# Designing an antibody Fv against an OmpR family regulator

The target was a DNA-binding response regulator of the OmpR family from Sphingobacteriaceae, possibly a single domain of it: MKRILVIEDDQDIADIVEYALTEKYMVQTQTDNNLILNSIENFTPDLIMLDNQLGQKNAPEIIKQIKSVDAYKNIPFVLFSGHHDIKRIAIEIDADAYLAKPFSLVDLYSCIDLVLTDCA

The starting binder was an antibody Fv: VH: QVQLVQSGGGVVQPRRSLRLSCAASGFTLSTKDMHWVRQAPGKGLEWVAVILAGGGNTYYADSVKGRFTVSRDNSKNTLYLQMNSLRAEDTSVYYCARNALSRTSGQPYTIDLDTWGQGTLVTVSS VL: QPVLTQPPSASGSPGQRVTISCSGSSSFLRDQEVNWYQQLPGTAPKLLIYSDSDRMSGVPDRFSGSKSGTSASLAISGLQSEDEAVYYCAAPAGIGSPIEVFGGGTKLTVL

Heavy-chain residues carry the prefix H:, light-chain residues L:, and target residues no prefix. Numbering is sequential along each chain. All structures and binding effects described here were computed, and none was measured.

The site included a helix bearing K87, R88 and I91, an acidic loop from D94 to D96, a strand from A97 to A100, and a helix bearing D107, S110, C111 and L114. In the starting model, CDR-H1 lay against N74 and the acidic loop, CDR-H3 reached across the strand to both helices, and the light chain met the K87 helix. Each candidate made one replacement in the template, meaning the best design so far.

## The CDR-H3 tip and the D107 helix

Candidate 1, H:S105D, was about level with the template by the score. The serine had hydrogen-bonded to D107 and S110, whereas the aspartate kept only the bond to S110 and also packed against it. Elsewhere, H:A100 gained contact with I91 and H:T31 lost its packing on D96. A negative charge near D107 carried no evident net cost, but the replacement was not kept.

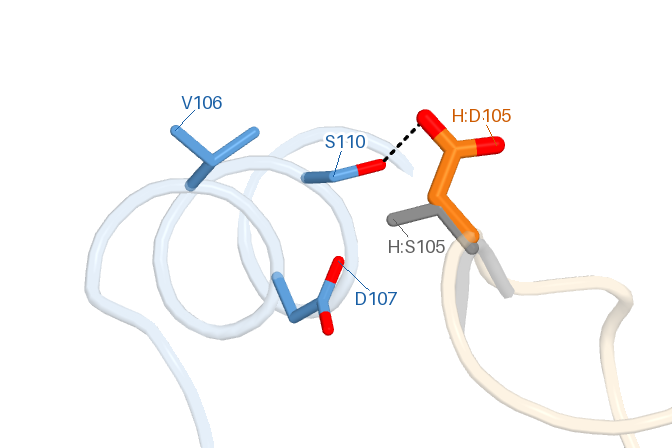
H:S105D is shown near D107 and S110, with the old side chain gray, the new one orange and target residues blue. In every panel, a dashed line is a polar contact in that particular model; a bond that most other predictions lack is treated as absent in the text.

With H:S105G, candidate 2, predicted binding was essentially unchanged. Glycine gave up both hydrogen bonds and hardly reached D107 or S110. The H:F27 bond to N74 and the H:T31 packing on D96 also disappeared. The serine's bonds probably added little, as is common where water can supply equivalent partners.

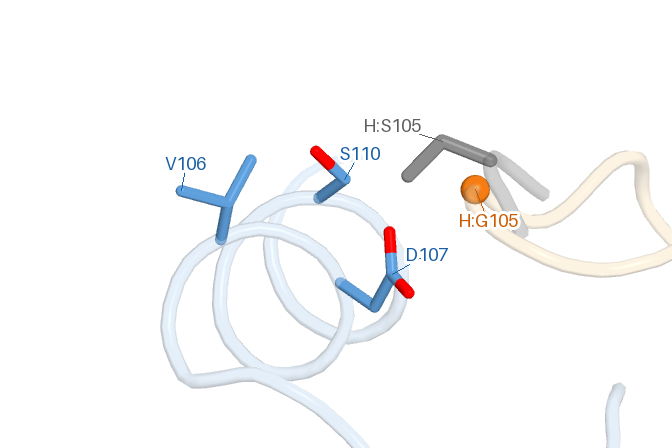
H:S105G is shown with target residues V106, D107 and S110.

## Around the site: N74, K87 and S110

Candidate 3 introduced H:G26Q in CDR-H1 and was neither superior nor inferior by the score. The glycine backbone had hydrogen-bonded to N74, while the glutamine rested against K73 instead. One contact was exchanged for another, and the template stayed as it was.

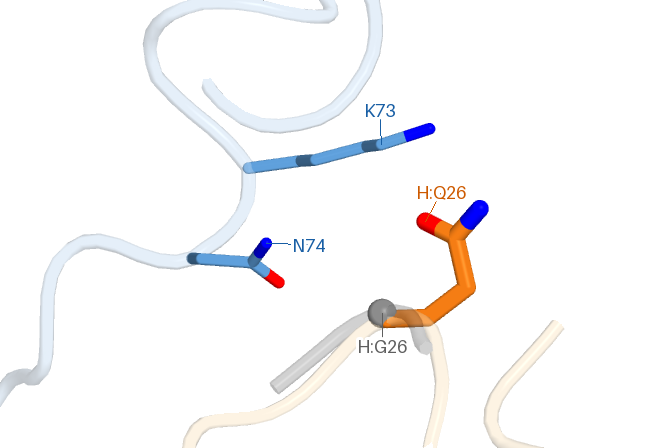
H:G26Q is shown beside target residues K73 and N74.

Predicted binding was weaker for candidate 4, L:Y50T. This framework tyrosine had lain against K87, R88 and I91, and threonine offered only a hydrogen bond to K87. H:A100 gained contact with I91, but H:T31 lost its bond to D96 and its packing on D96 and V115. An aromatic ring can cover both an isoleucine and the aliphatic stems of lysine and arginine, which a short polar side chain apparently could not make up for. The tyrosine stayed.

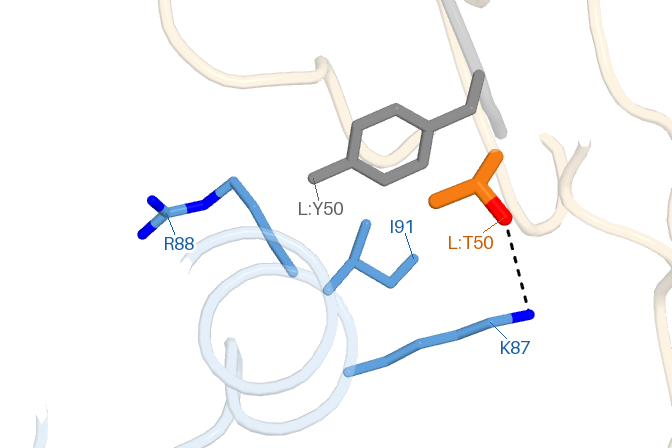
L:Y50T is shown with target residues K87, R88 and I91.

H:S105T, candidate 5, made no appreciable difference to the score. Threonine preserved the hydrogen bond to D107 and replaced the bond to S110 with packing, while H:T31 again lost its packing on D96. Serine was retained, although three different substitutes had now served about equally well.

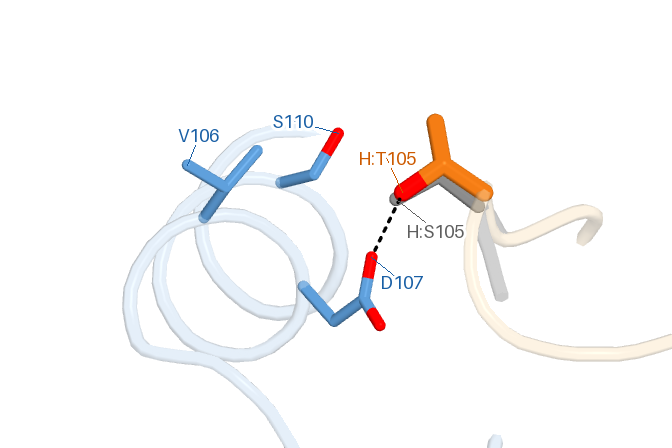
H:S105T is shown near target residues V106, D107 and S110.

## CDR-H1 along the target's loops

Candidate 6, H:K32R, was superior by the score and became the template. Lysine had packed against D96, formed a salt bridge with it and hydrogen-bonded to the A95 backbone. Arginine kept all of this and added a salt bridge to D94 and a hydrogen bond to its backbone. H:A100 also came against I91. The likely advantage was the broad guanidinium group, which donates hydrogen bonds in several directions and could span both aspartates.

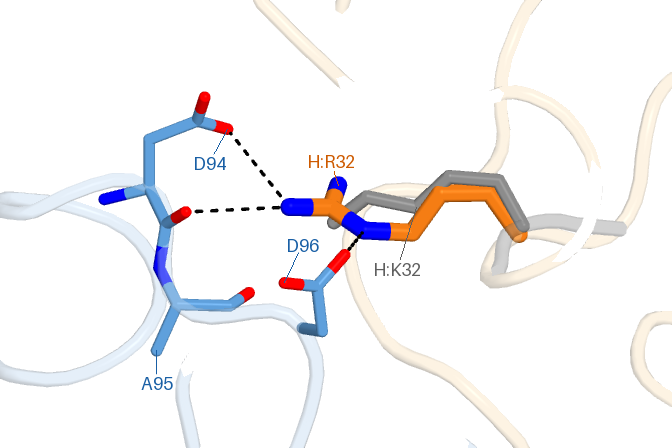
H:K32R is shown with target residues D94, A95 and D96.

Candidate 7 carried H:T28S and left predicted binding about where it was. Threonine had hydrogen-bonded to the N74 backbone, whereas serine only grazed that residue. The bond appeared dispensable, and the replacement was not carried forward.

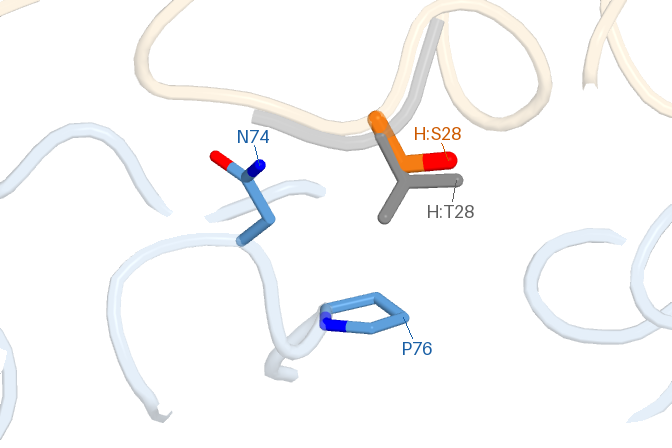
H:T28S is shown beside target residues N74 and P76.

## CDR-H2 and L114

Predicted binding grew stronger with H:A53V, candidate 8. Alanine had scarcely reached L114, but valine packed against it, with no other change in contacts. Its added methyl groups presumably filled a gap and shielded the leucine from water. The template now held both H:K32R and H:A53V.

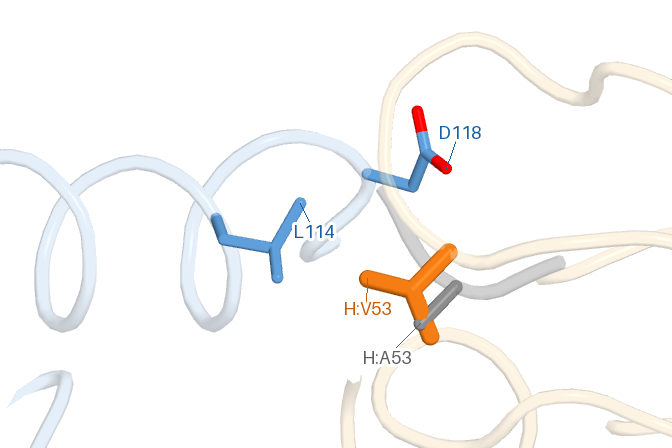
H:A53V is shown with target residues L114 and D118.

## The acidic loop

Candidate 9, H:R32M, was far inferior by the score. Methionine still packed against D96, but the salt bridges to D94 and D96 were gone, as were the hydrogen bonds to the D94 and A95 backbone. H:T31 also lost its packing on D96. A long side chain without charge or donors seemed a poor partner for this loop.

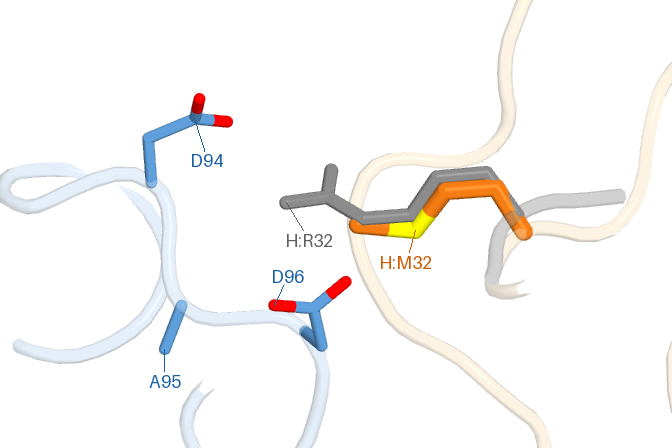
H:R32M is shown near target residues D94, A95 and D96.

H:R32L, in candidate 10, gave much weaker predicted binding. Leucine likewise kept only the packing on D96, and that aspartate also lost its packing with H:T31 and a hydrogen bond from H:S102 to its backbone. Both nonpolar replacements probably covered acidic groups without satisfying them. Arginine remained, with the predictions placing it above lysine and far above these two.

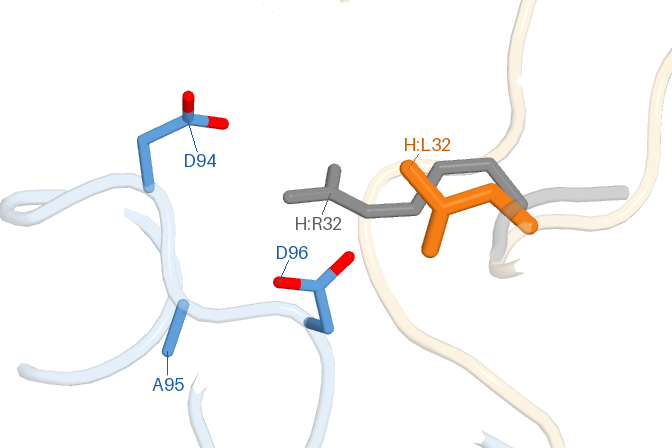
H:R32L is shown with target residues D94, A95 and D96.

## CDR-H3 between strand and helix

Candidate 11 introduced H:R103Y and proved superior by the score. Arginine had made only glancing contact with L114. Tyrosine packed among L99, S110, C111 and L114, hydrogen-bonded to D107, and formed a backbone-to-backbone hydrogen bond with Y98. A ring with a hydroxyl plausibly suited this largely nonpolar patch with an acidic rim.

The neighbouring contacts shifted too. H:T104 moved from C111 to Y98, and H:Q107 left Y98. H:S105 lost its bond to D107 but gained packing on L99 and a backbone pairing with Y98. The benefit may therefore have come from the loop's new fit along the strand as well as from the ring. H:R103Y joined the template.

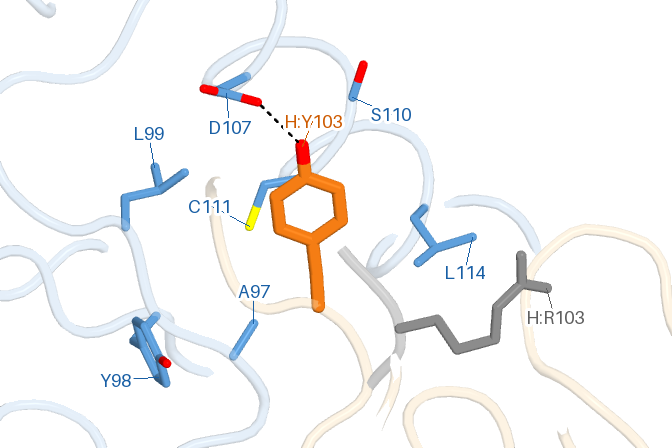
H:R103Y is shown among target residues Y98, L99, D107, S110, C111 and L114.

## The flanks at N74 and D118

The score hardly moved for candidate 12, H:G26P. In this template the glycine only brushed K73 and N74, and proline packed against K73. As with glutamine, reaching that lysine brought no evident benefit, so glycine stayed.

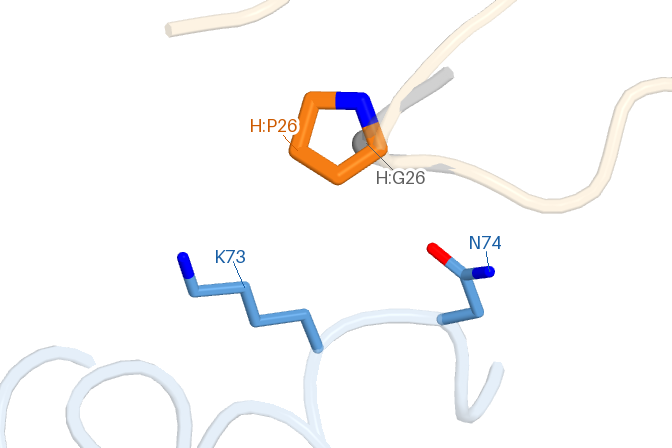
H:G26P is shown beside target residues K73 and N74.

Candidate 13, H:G54N, was inferior by the score and was dropped. The template's glycine, in CDR-H2, made a backbone hydrogen bond to D118. Asparagine lost this bond and packed on L114, and the framework salt bridge from H:R72 to D118 disappeared. Glycine may have allowed a close approach or a backbone shape that a side chain disturbed.

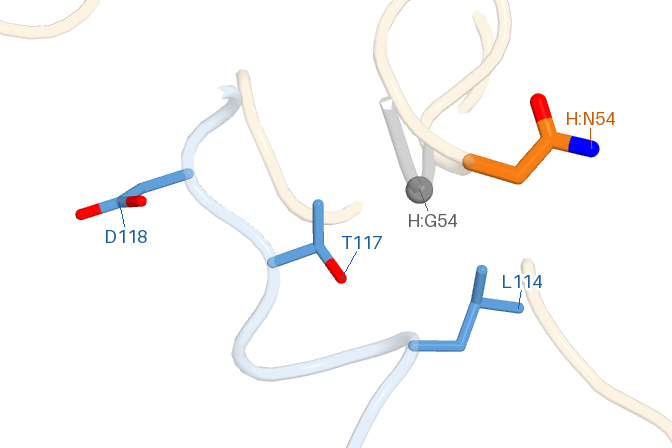
H:G54N is shown with target residues L114, T117 and D118.

With H:F27Q, candidate 14 roughly matched the template in predicted binding and was not adopted. The backbone hydrogen bond to N74 survived, although neighbouring H:T28 lost its own bond to that residue. Contact through the main chain probably explained the tolerance for so different a side chain.

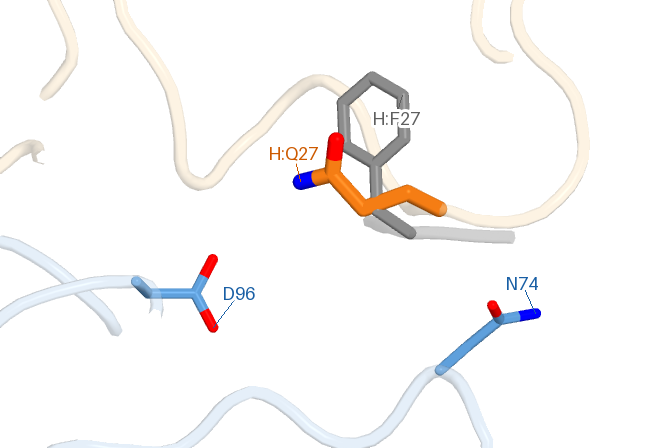
H:F27Q is shown near target residues N74 and D96.

Candidate 15, H:G26A, scored about the same as the template, which was retained. Alanine, like glycine, made little contact with K73 or N74. None of the replacements at this position had mattered much, suggesting a peripheral role.

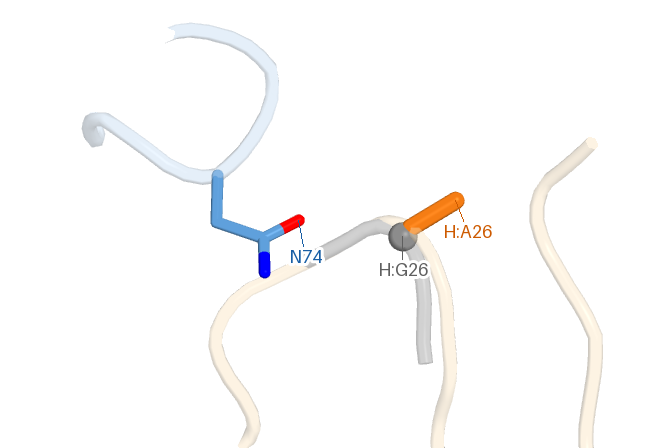
H:G26A is shown beside target residue N74.

H:G54E weakened predicted binding in candidate 16. Glutamate exchanged the backbone bond to D118 for packing on L114, as asparagine had. In addition, H:S30 lost its packing on D118, H:N74 its bond to the D118 backbone, and H:T31 its packing on V115. Charge repulsion may have contributed, but neutral asparagine had also been inferior, so disruption around D118 was the likelier shared cause. Glycine was kept.

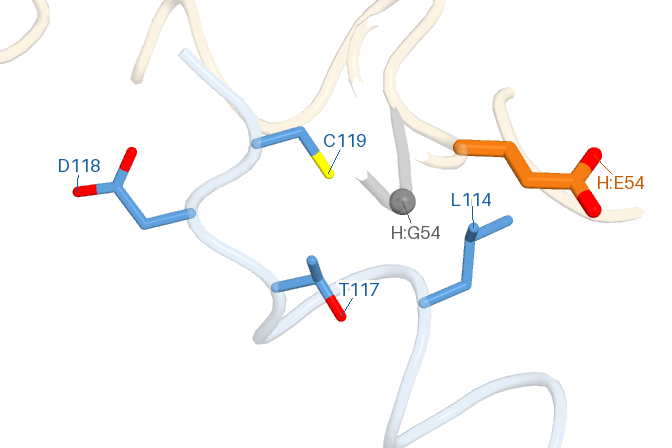
H:G54E is shown with target residues L114, T117, D118 and C119.

## CDR-L2 and K87

Candidate 17, L:S51K, was on a par with the template by the score and was not kept. Serine had hydrogen-bonded to K87, while the new lysine scarcely met it. The contacts did not explain why losing a bond and adding a like charge had so little effect.

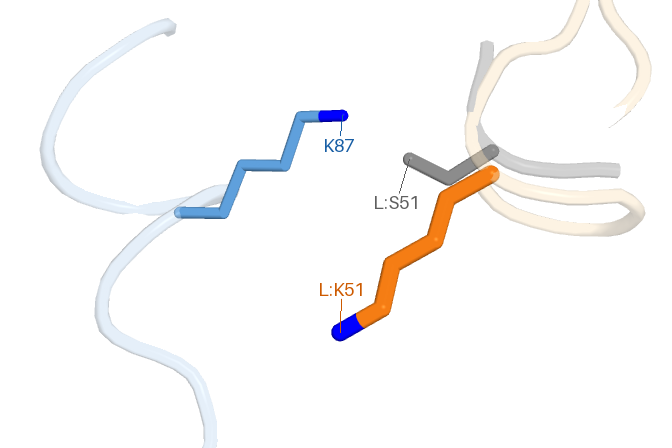
L:S51K is shown beside target residue K87.

## The whole interface

The best design was candidate 11, which combined H:K32R, H:A53V and H:R103Y: VH: QVQLVQSGGGVVQPRRSLRLSCAASGFTLSTRDMHWVRQAPGKGLEWVAVILVGGGNTYYADSVKGRFTVSRDNSKNTLYLQMNSLRAEDTSVYYCARNALSYTSGQPYTIDLDTWGQGTLVTVSS VL: QPVLTQPPSASGSPGQRVTISCSGSSSFLRDQEVNWYQQLPGTAPKLLIYSDSDRMSGVPDRFSGSKSGTSASLAISGLQSEDEAVYYCAAPAGIGSPIEVFGGGTKLTVL

It was far superior to the starting Fv by the score, and its interface was predicted with confidence.

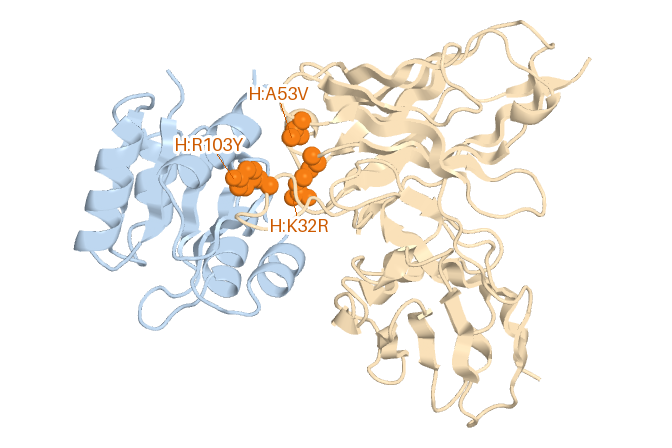
The whole complex is shown with the target pale blue, the binder pale orange, and the side chains from H:K32R, H:A53V and H:R103Y as orange spheres.

The predictions favored a positive side chain with several donors at H:32, where arginine engaged both D94 and D96. Around L114 they favored nonpolar packing, from valine at H:53 and tyrosine at H:103, with the tyrosine also bonding to D107 and its loop pairing with the Y98 backbone. They also favored keeping glycine at H:54 near D118 and the aromatic L:Y50 against K87 and I91. H:L101 on I91 and Y98, and the salt bridges from H:R98 to D94 and H:D112 to K87, were present in both the starting and best designs, but these positions were never varied.

The replacements tried at H:26, H:27, H:28 and L:51 made little difference, as did those at H:105, although these preceded the shift in CDR-H3. The changes to avoid, by these predictions, were a small polar residue at L:50, a side chain at H:54 that disturbed the D118 contacts, and above all a nonpolar residue at H:32 facing the acidic loop.